Mutating a minibinder against a DUF3848 protein

The target is a DUF3848 domain-containing protein from the Terrabacteria group. The site is a mostly helical surface with adjoining loops, where many acidic side chains lie among hydrophobic ones and a few lysines.

Target sequence: MDDLNIKFQEKIKDNYKKYLDDLMSKEKEELINLSEEISAVRQIYKALKSGVPMENHQLEYLLKFKQPLMVLHDQCLIMENDLSYALETLINDICDKKDIEQDYPMEDDLMEPKHEGVRMC

Starting binder, 70 residues: SLSKKEKVAYLKEQFPGQRAEMAAEGLSEDDFQGLLRHLYFHVEKISVEEVPAIFLEQKRLALARKARAQ

Co-folded model of the target and the binder:
Amino acid sequence: MDDLNIKFQEKIKDNYKKYLDDLMSKEKEELINLSEEISAVRQIYKALKSGVPMENHQLEYLLKFKQPLMVLHDQCLIMENDLSYALETLINDICDKKDIEQDYPMEDDLMEPKHEGVRMC
Amino acid sequence: SLSKKEKVAYLKEQFPGQRAEMAAEGLSEDDFQGLLRHLYFHVEKISVEEVPAIFLEQKRLALARKARAQ
């Protein structure tokens, strides 16, 4: 697992912990109504944790989001097709189109073009 | 009557205004992201006519959570 993959795995772990912590502020009735969402977020997290093949440019792009786990979950909800390989297709689409940045908080530092001419692993 | 794709396009058009309104009321970007997630989770079942009421209800819940945390 290279440095980008390690960073990505650490970030989605932090995103999942934050998601669970935020649930603790909700009322019992609200949590019951969120049960399907909670299950879906958990399943996306498990899939990413066990490994989805990603290229370095995809990892770099996804790391520009503050919460890539939640971005991937939300975008999976709005896909037209429910396919068994949805995450790879979804990641390709997100990274190719780059049309959702205005909807999500982004990391400012990762927008800096300091990687010109530097080989990435 | 609208497709899932058309409803998503509609929601994306409404998000900047809703984000600004929530920020003006002291709600966080996390609160807005929760609203976005809620709308996307239910996107197949809602109609665009319901969206303003859903915005209001989700904002009310976020304000109540903020009040409890204080």

Every structure and binding outcome here comes from computational prediction, with nothing measured.

At the start, binder helix 2 supplies much of the interface, lying against target D74, L77, I78 and Y104. Helix 1 meets the regions around target I78 and D103, and arginines on helix 3 pair with target E27 and E30. Each step mutates the working design, meaning the best binder so far. Target residues are always labelled as such, and all others belong to the binder.

Step 1 is F41→H, which is predicted to reduce affinity sharply. F41, on helix 2, rests against target E36, E37 and L77, and with histidine there the complex has no reliable predicted arrangement. Histidine keeps a ring but is smaller and more polar, so it probably covers the target leucine less well.

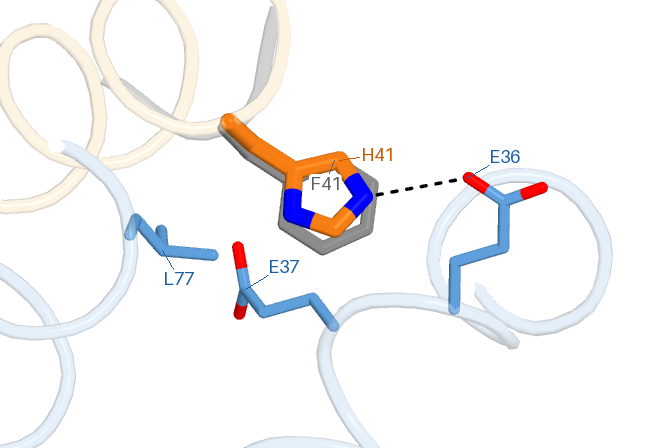
F41→H beside target E36, E37 and L77, with the old side chain gray, the new one orange and target residues blue. Only one of the repeated predictions is pictured each time, with dashes for its possible hydrogen bonds; only those that persist from model to model count as bonds in the text.

In step 2, the predicted effect of F32→R/Y40→V is that binding gets much weaker. Both are on helix 2, where F32 only grazes target D103 while Y40 lies across target D74, L77 and I78. The variant cannot be placed with confidence. Valine may be too short to replace the tyrosine ring, though arginine at 32 could also unsettle the binder's fold.

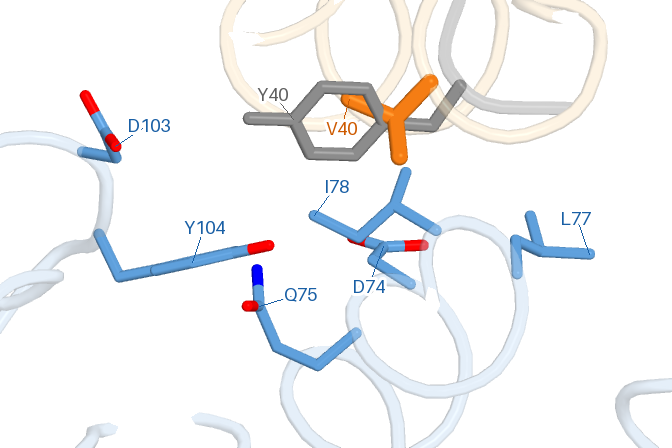
Y40→V, with the variant laid onto the earlier design's pose, near target D74, Q75, L77, I78, D103 and Y104.

Step 3 compares Q33→V with the working design, and the better predicted binder is the working design, by far. Q33, on helix 2, hydrogen bonds to the backbone of target D103 and sits against target Y104 and P105. A valine side chain cannot make that bond and is less suited to a helix, which may be why no dependable binding mode emerges.

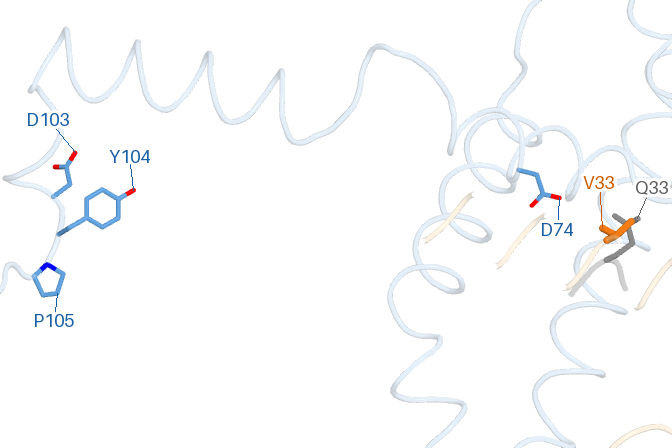
Q33→V with target D74, D103, Y104 and P105.

In step 4, predicted binding strength for L56→E/K66→L is much higher than for the working design. Neither helix 3 position has a lasting contact with the target, before or after. The changes appear on helix 2, where H38 and H42 gain hydrogen bonds to target E37, while R37 loses its packing against target E37 and D74 but keeps its salt bridge. The mutations may shift how the binder's helices settle, but the contacts don't reveal how, or which mutation matters. Both are carried forward.

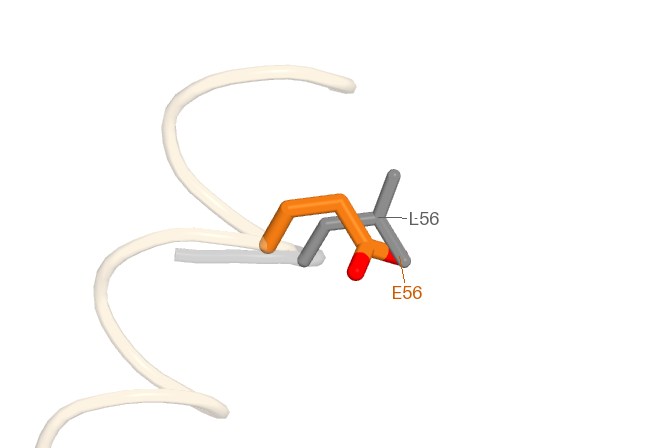
L56→E, with no target residue near enough to draw.

Step 5 incorporates D30→F, which is expected to cut affinity greatly. D30, on helix 2, forms a salt bridge with target K18, despite lying near the like-charged target D22. Phenylalanine still touches that lysine but cannot pair with its charge. The H38 and H42 bonds to target E37 also disappear, and extra packing by F15 and R37 apparently fails to make up for these polar losses.

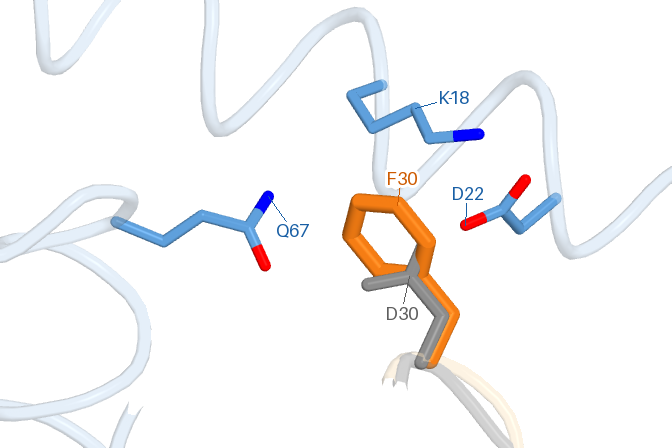
D30→F with target K18, D22 and Q67.

The expected effect of step 6, R19→Q/L61→F, is that binding gets much weaker. R19 reaches from helix 1 to hydrogen bond with the backbone of target D103, and L61 on helix 3 just brushes target E30. The variant's placement is too uncertain to read contacts from. Glutamine may lack arginine's reach and its attraction to an acidic surface, or the phenylalanine may crowd its neighbours.

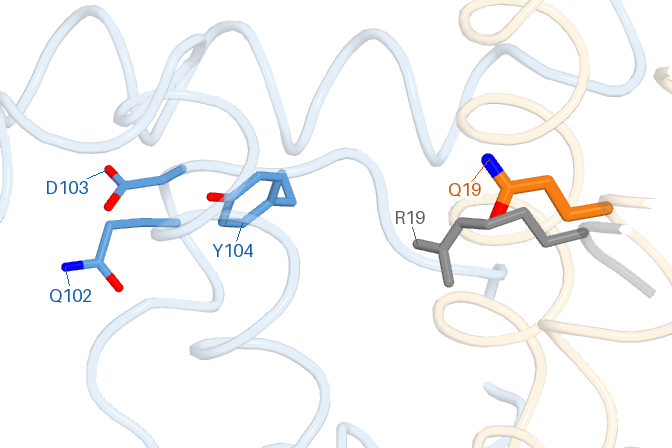
R19→Q with target Q102, D103 and Y104.

In step 7, between E29→D/F41→Y and the working design, the prediction strongly favors the working design. On helix 2, E29 leans on target P105 and F41 on target E36, E37 and L77. Both mutations look conservative, yet no convincing complex results. As with histidine, added polarity at 41 could be the trouble, though the shorter side chain at 29 may contribute.

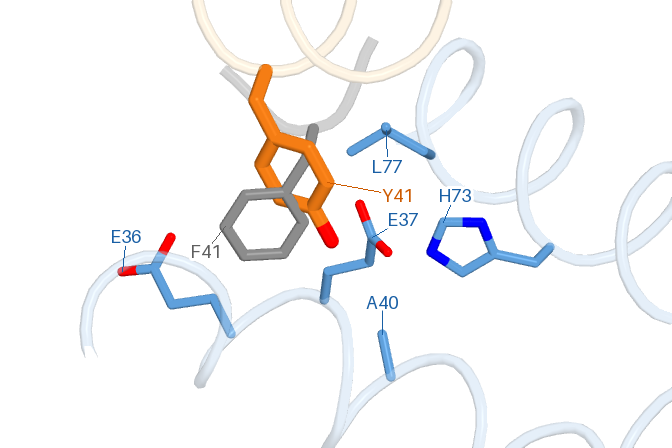
F41→Y with target E36, E37, A40, H73 and L77.

In step 8, modelled binding strength for L36→M is higher than for the working design. The helix 2 leucine contacts target D74 and Y104, whereas methionine keeps only the tyrosine. Nearby, R37 regains its packing against target D74, and Q33 loses touch with target Y104. A flexible, unbranched side chain plausibly fits the aromatic ring while leaving R37 room to settle. M36 joins the working design.

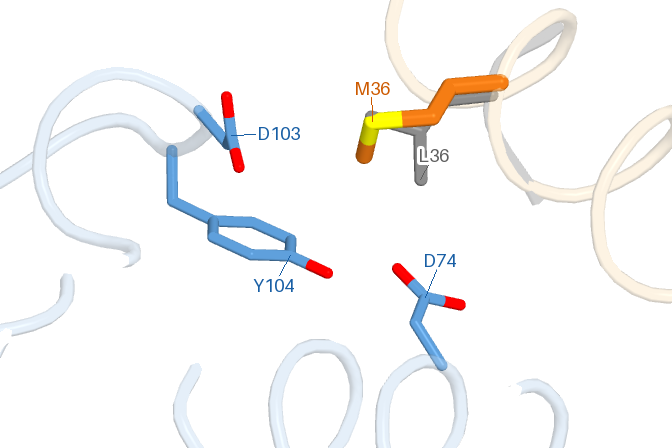
L36→M with target D74, D103 and Y104.

Incorporating R37→Y/R65→H in step 9 is predicted to lower affinity steeply. R37 lies along target M70, H73 and D74 and forms a salt bridge with that aspartate. R65, on helix 3, lies against target S25 and K26 and pairs with target E30. The variant has no well-defined position on the target. Losing positive charges that face acidic partners is a likely cause, though the two mutations cannot be separated.

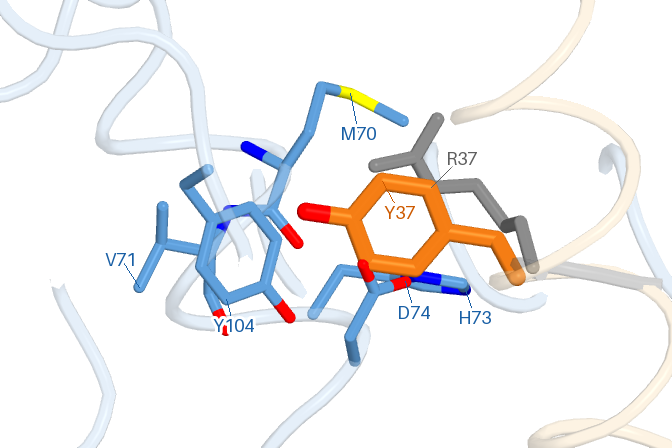
R37→Y, with the variant laid onto the earlier design's pose, near target M70, V71, H73, D74 and Y104.

In step 10, the expected effect of L35→M is that binding gets neither stronger nor weaker. Although it is on helix 2, position 35 makes no consistent target contact with either side chain, so a similar hydrophobic residue is presumably easy to accommodate. R19 picks up a hydrogen bond to the backbone of target Q102 without evident benefit. The working design keeps L35.

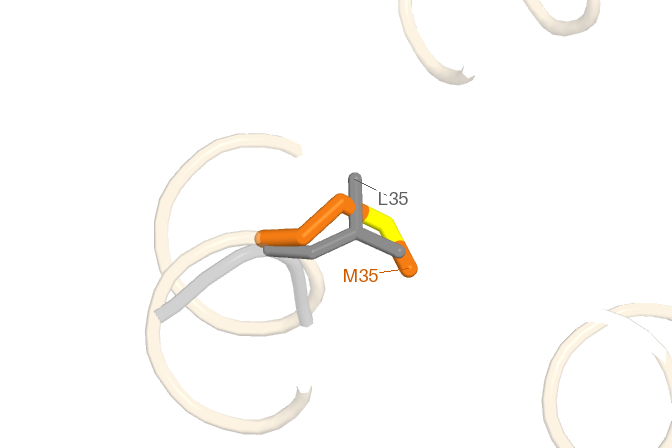
L35→M, with no target residue close enough to show.

Step 11 sets K12→S against the working design, and the working design is by far the better predicted binder. K12, on helix 1, pairs with target D103 in the starting model but by now only skims target I78, I100 and D103. Serine loses even that. The H38 and H42 bonds to target E37 go too, as does the contact of F41 with target A40, while R37 gains packing against target E37. The lysine's charge may help orient the binder on this acidic surface.

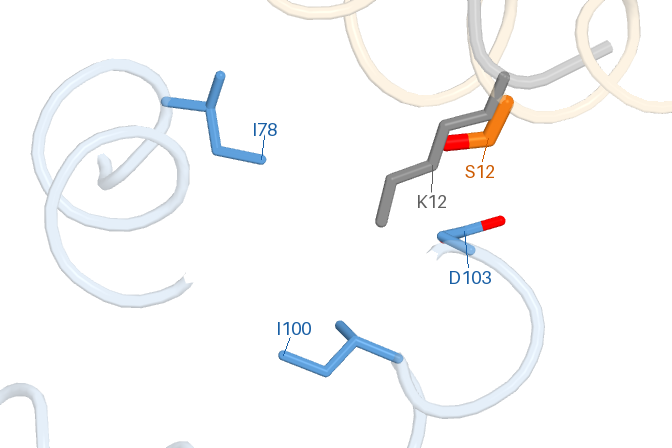
K12→S with target I78, I100 and D103.

In step 12, computed binding strength for K12→H is far lower than for the working design. Histidine retains a glancing contact with target I78, and elsewhere only the packing of R65 against target S25 is lost. These small changes don't explain so large a drop. Serine and the mostly neutral histidine both lack lysine's length and full charge, which suggests that one or both matter.

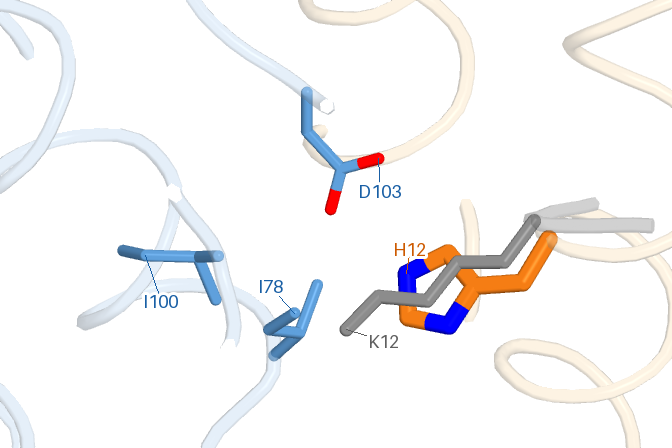
K12→H with target I78, I100 and D103.

Step 13 incorporates K5→Q/M36→R, which is predicted to leave affinity about unchanged. On helix 1, Q5 keeps the lysine's contact with target E80 and adds a hydrogen bond to the backbone of target I78. R36 stays against target Y104, forms a salt bridge with target D74 and bonds to the backbone of target D103. However, Q33 loses its own bond to that backbone, and R37 loses packing against target M70 and D74. The new arginine seems largely to take over its neighbours' partners. Neither mutation is kept.

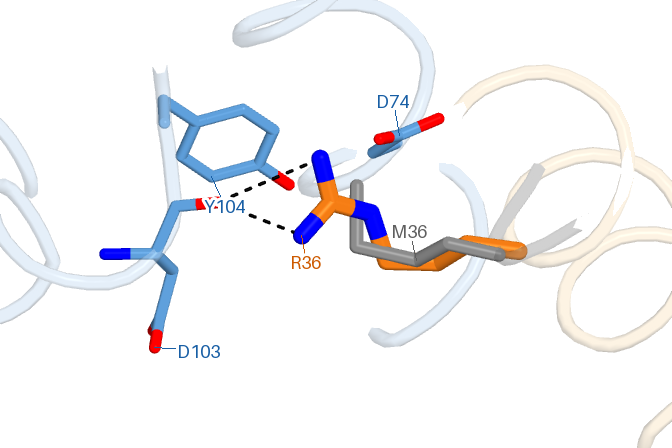
M36→R with target D74, D103 and Y104.

In step 14, the predicted effect of D30→E/L61→M is that binding gets weaker. Glutamate loses the salt bridge to target K18 while remaining near target D22, so the repulsion stays and the attraction goes. M61 makes fuller contact with target E30 than leucine does. The lost bridge is the more plausible cause and echoes step 5, although the methionine is not tested alone.

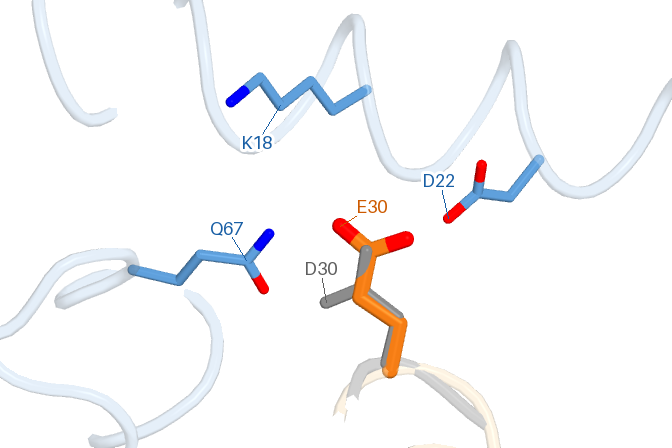
D30→E with target K18, D22 and Q67.

Step 15 is K4→Y/R19→N, and of this variant and the working design, the latter is expected to bind much better. K4, on helix 1, hydrogen bonds to the backbone of target L77 and M79 and rests on target I78, while R19 bonds to the backbone of target D103. No trustworthy bound structure is found for the variant. Long cationic side chains suit backbone carbonyls, so either replacement could be responsible.

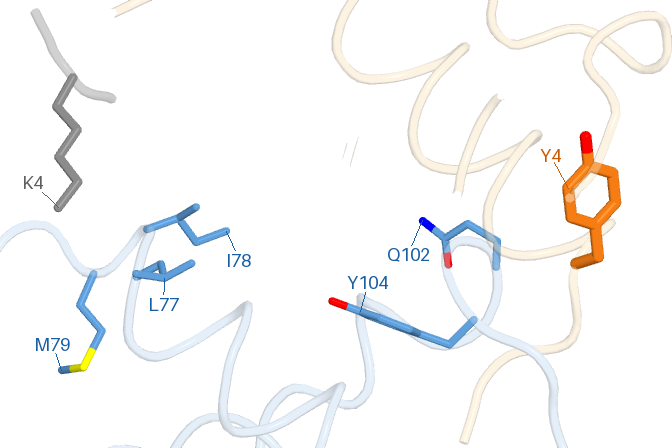
K4→Y, with the variant laid onto the earlier design's pose, near target L77, I78, M79, Q102 and Y104.

In step 16, predicted binding strength for L61→V/R68→G is far below that of the working design. Valine, like leucine, hardly reaches target E30. R68, on helix 3, forms a salt bridge with target E27 and bonds to the backbone of target S25, and glycine keeps none of this. R19 also switches its backbone bond from target D103 to target Q102. Removing the arginine looks the likelier cause, especially as glycine can fray a helix, but valine may share the blame.

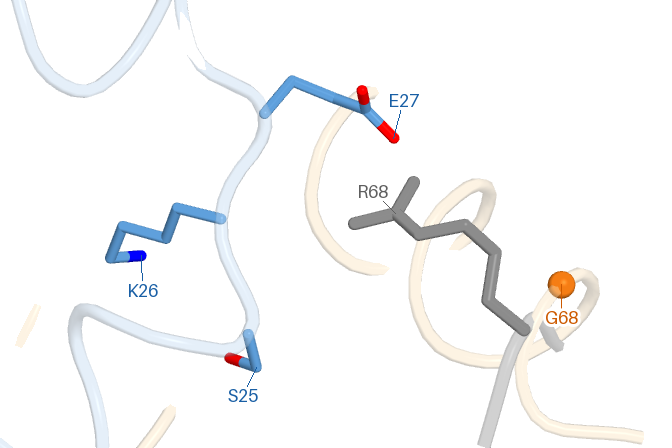
R68→G with target S25, K26 and E27.

Incorporating M36→Q/I46→M in step 17 is expected to reduce affinity. Q36 hydrogen bonds to target Y104 in place of methionine's packing, and R37 loses both its packing and its salt bridge with target D74, picking up target Y19 instead. Position 46, in a loop, has no persistent target contact either way. The new hydrogen bond may be poor compensation for the disturbed R37, though an indirect effect of M46 remains possible.

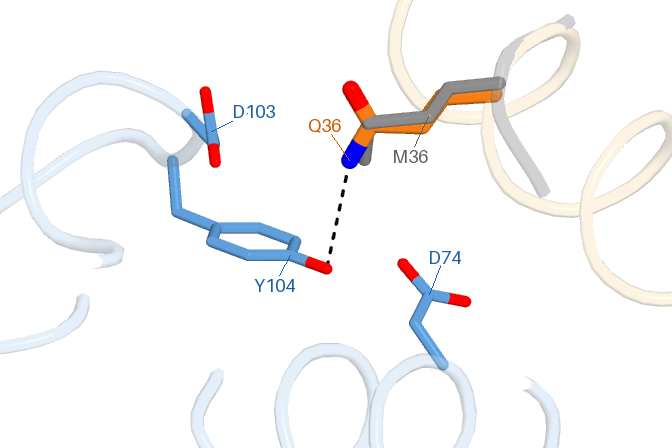
M36→Q with target D74, D103 and Y104.

The best design overall is the one from step 8, which carries L36→M/L56→E/K66→L and is predicted to bind far better than the start.

Final sequence: SLSKKEKVAYLKEQFPGQRAEMAAEGLSEDDFQGLMRHLYFHVEKISVEEVPAIFEEQKRLALARLARAQ

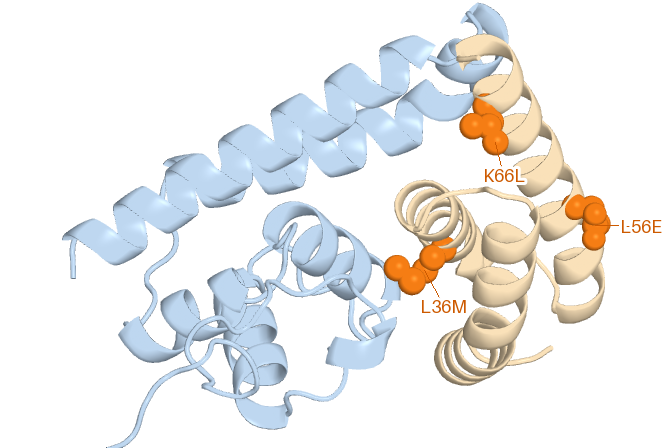
The whole final complex, with the target pale blue, the binder pale orange and side chains that differ from the start as orange spheres.

For this target, the predictions favor a central helix that combines hydrophobic packing with well-placed polar groups. That means F41 against target L77, Y40 against target I78, and methionine in preference to leucine at 36 against target Y104. Around them, R37 pairs with target D74, the short acid D30 pairs with target K18, Q33 bonds to the backbone of target D103, and H38 and H42 bond to target E37.

On the flanks, the models favor long, positive side chains: K4 and R19 for the target backbone, R65 and R68 for target E30 and E27, and K12 despite its faint contacts. They also favor E56 and L66 together, away from the interface. Apart from K12, D30, Q33, M36 and F41, these preferences rest on paired mutations or on contacts alone. The predictions argue against removing those positive charges, shrinking Y40, making 41 more polar, or giving up the polar bonds at 30 and 33, and they suggest that a new contact is worth little if it displaces a neighbour's.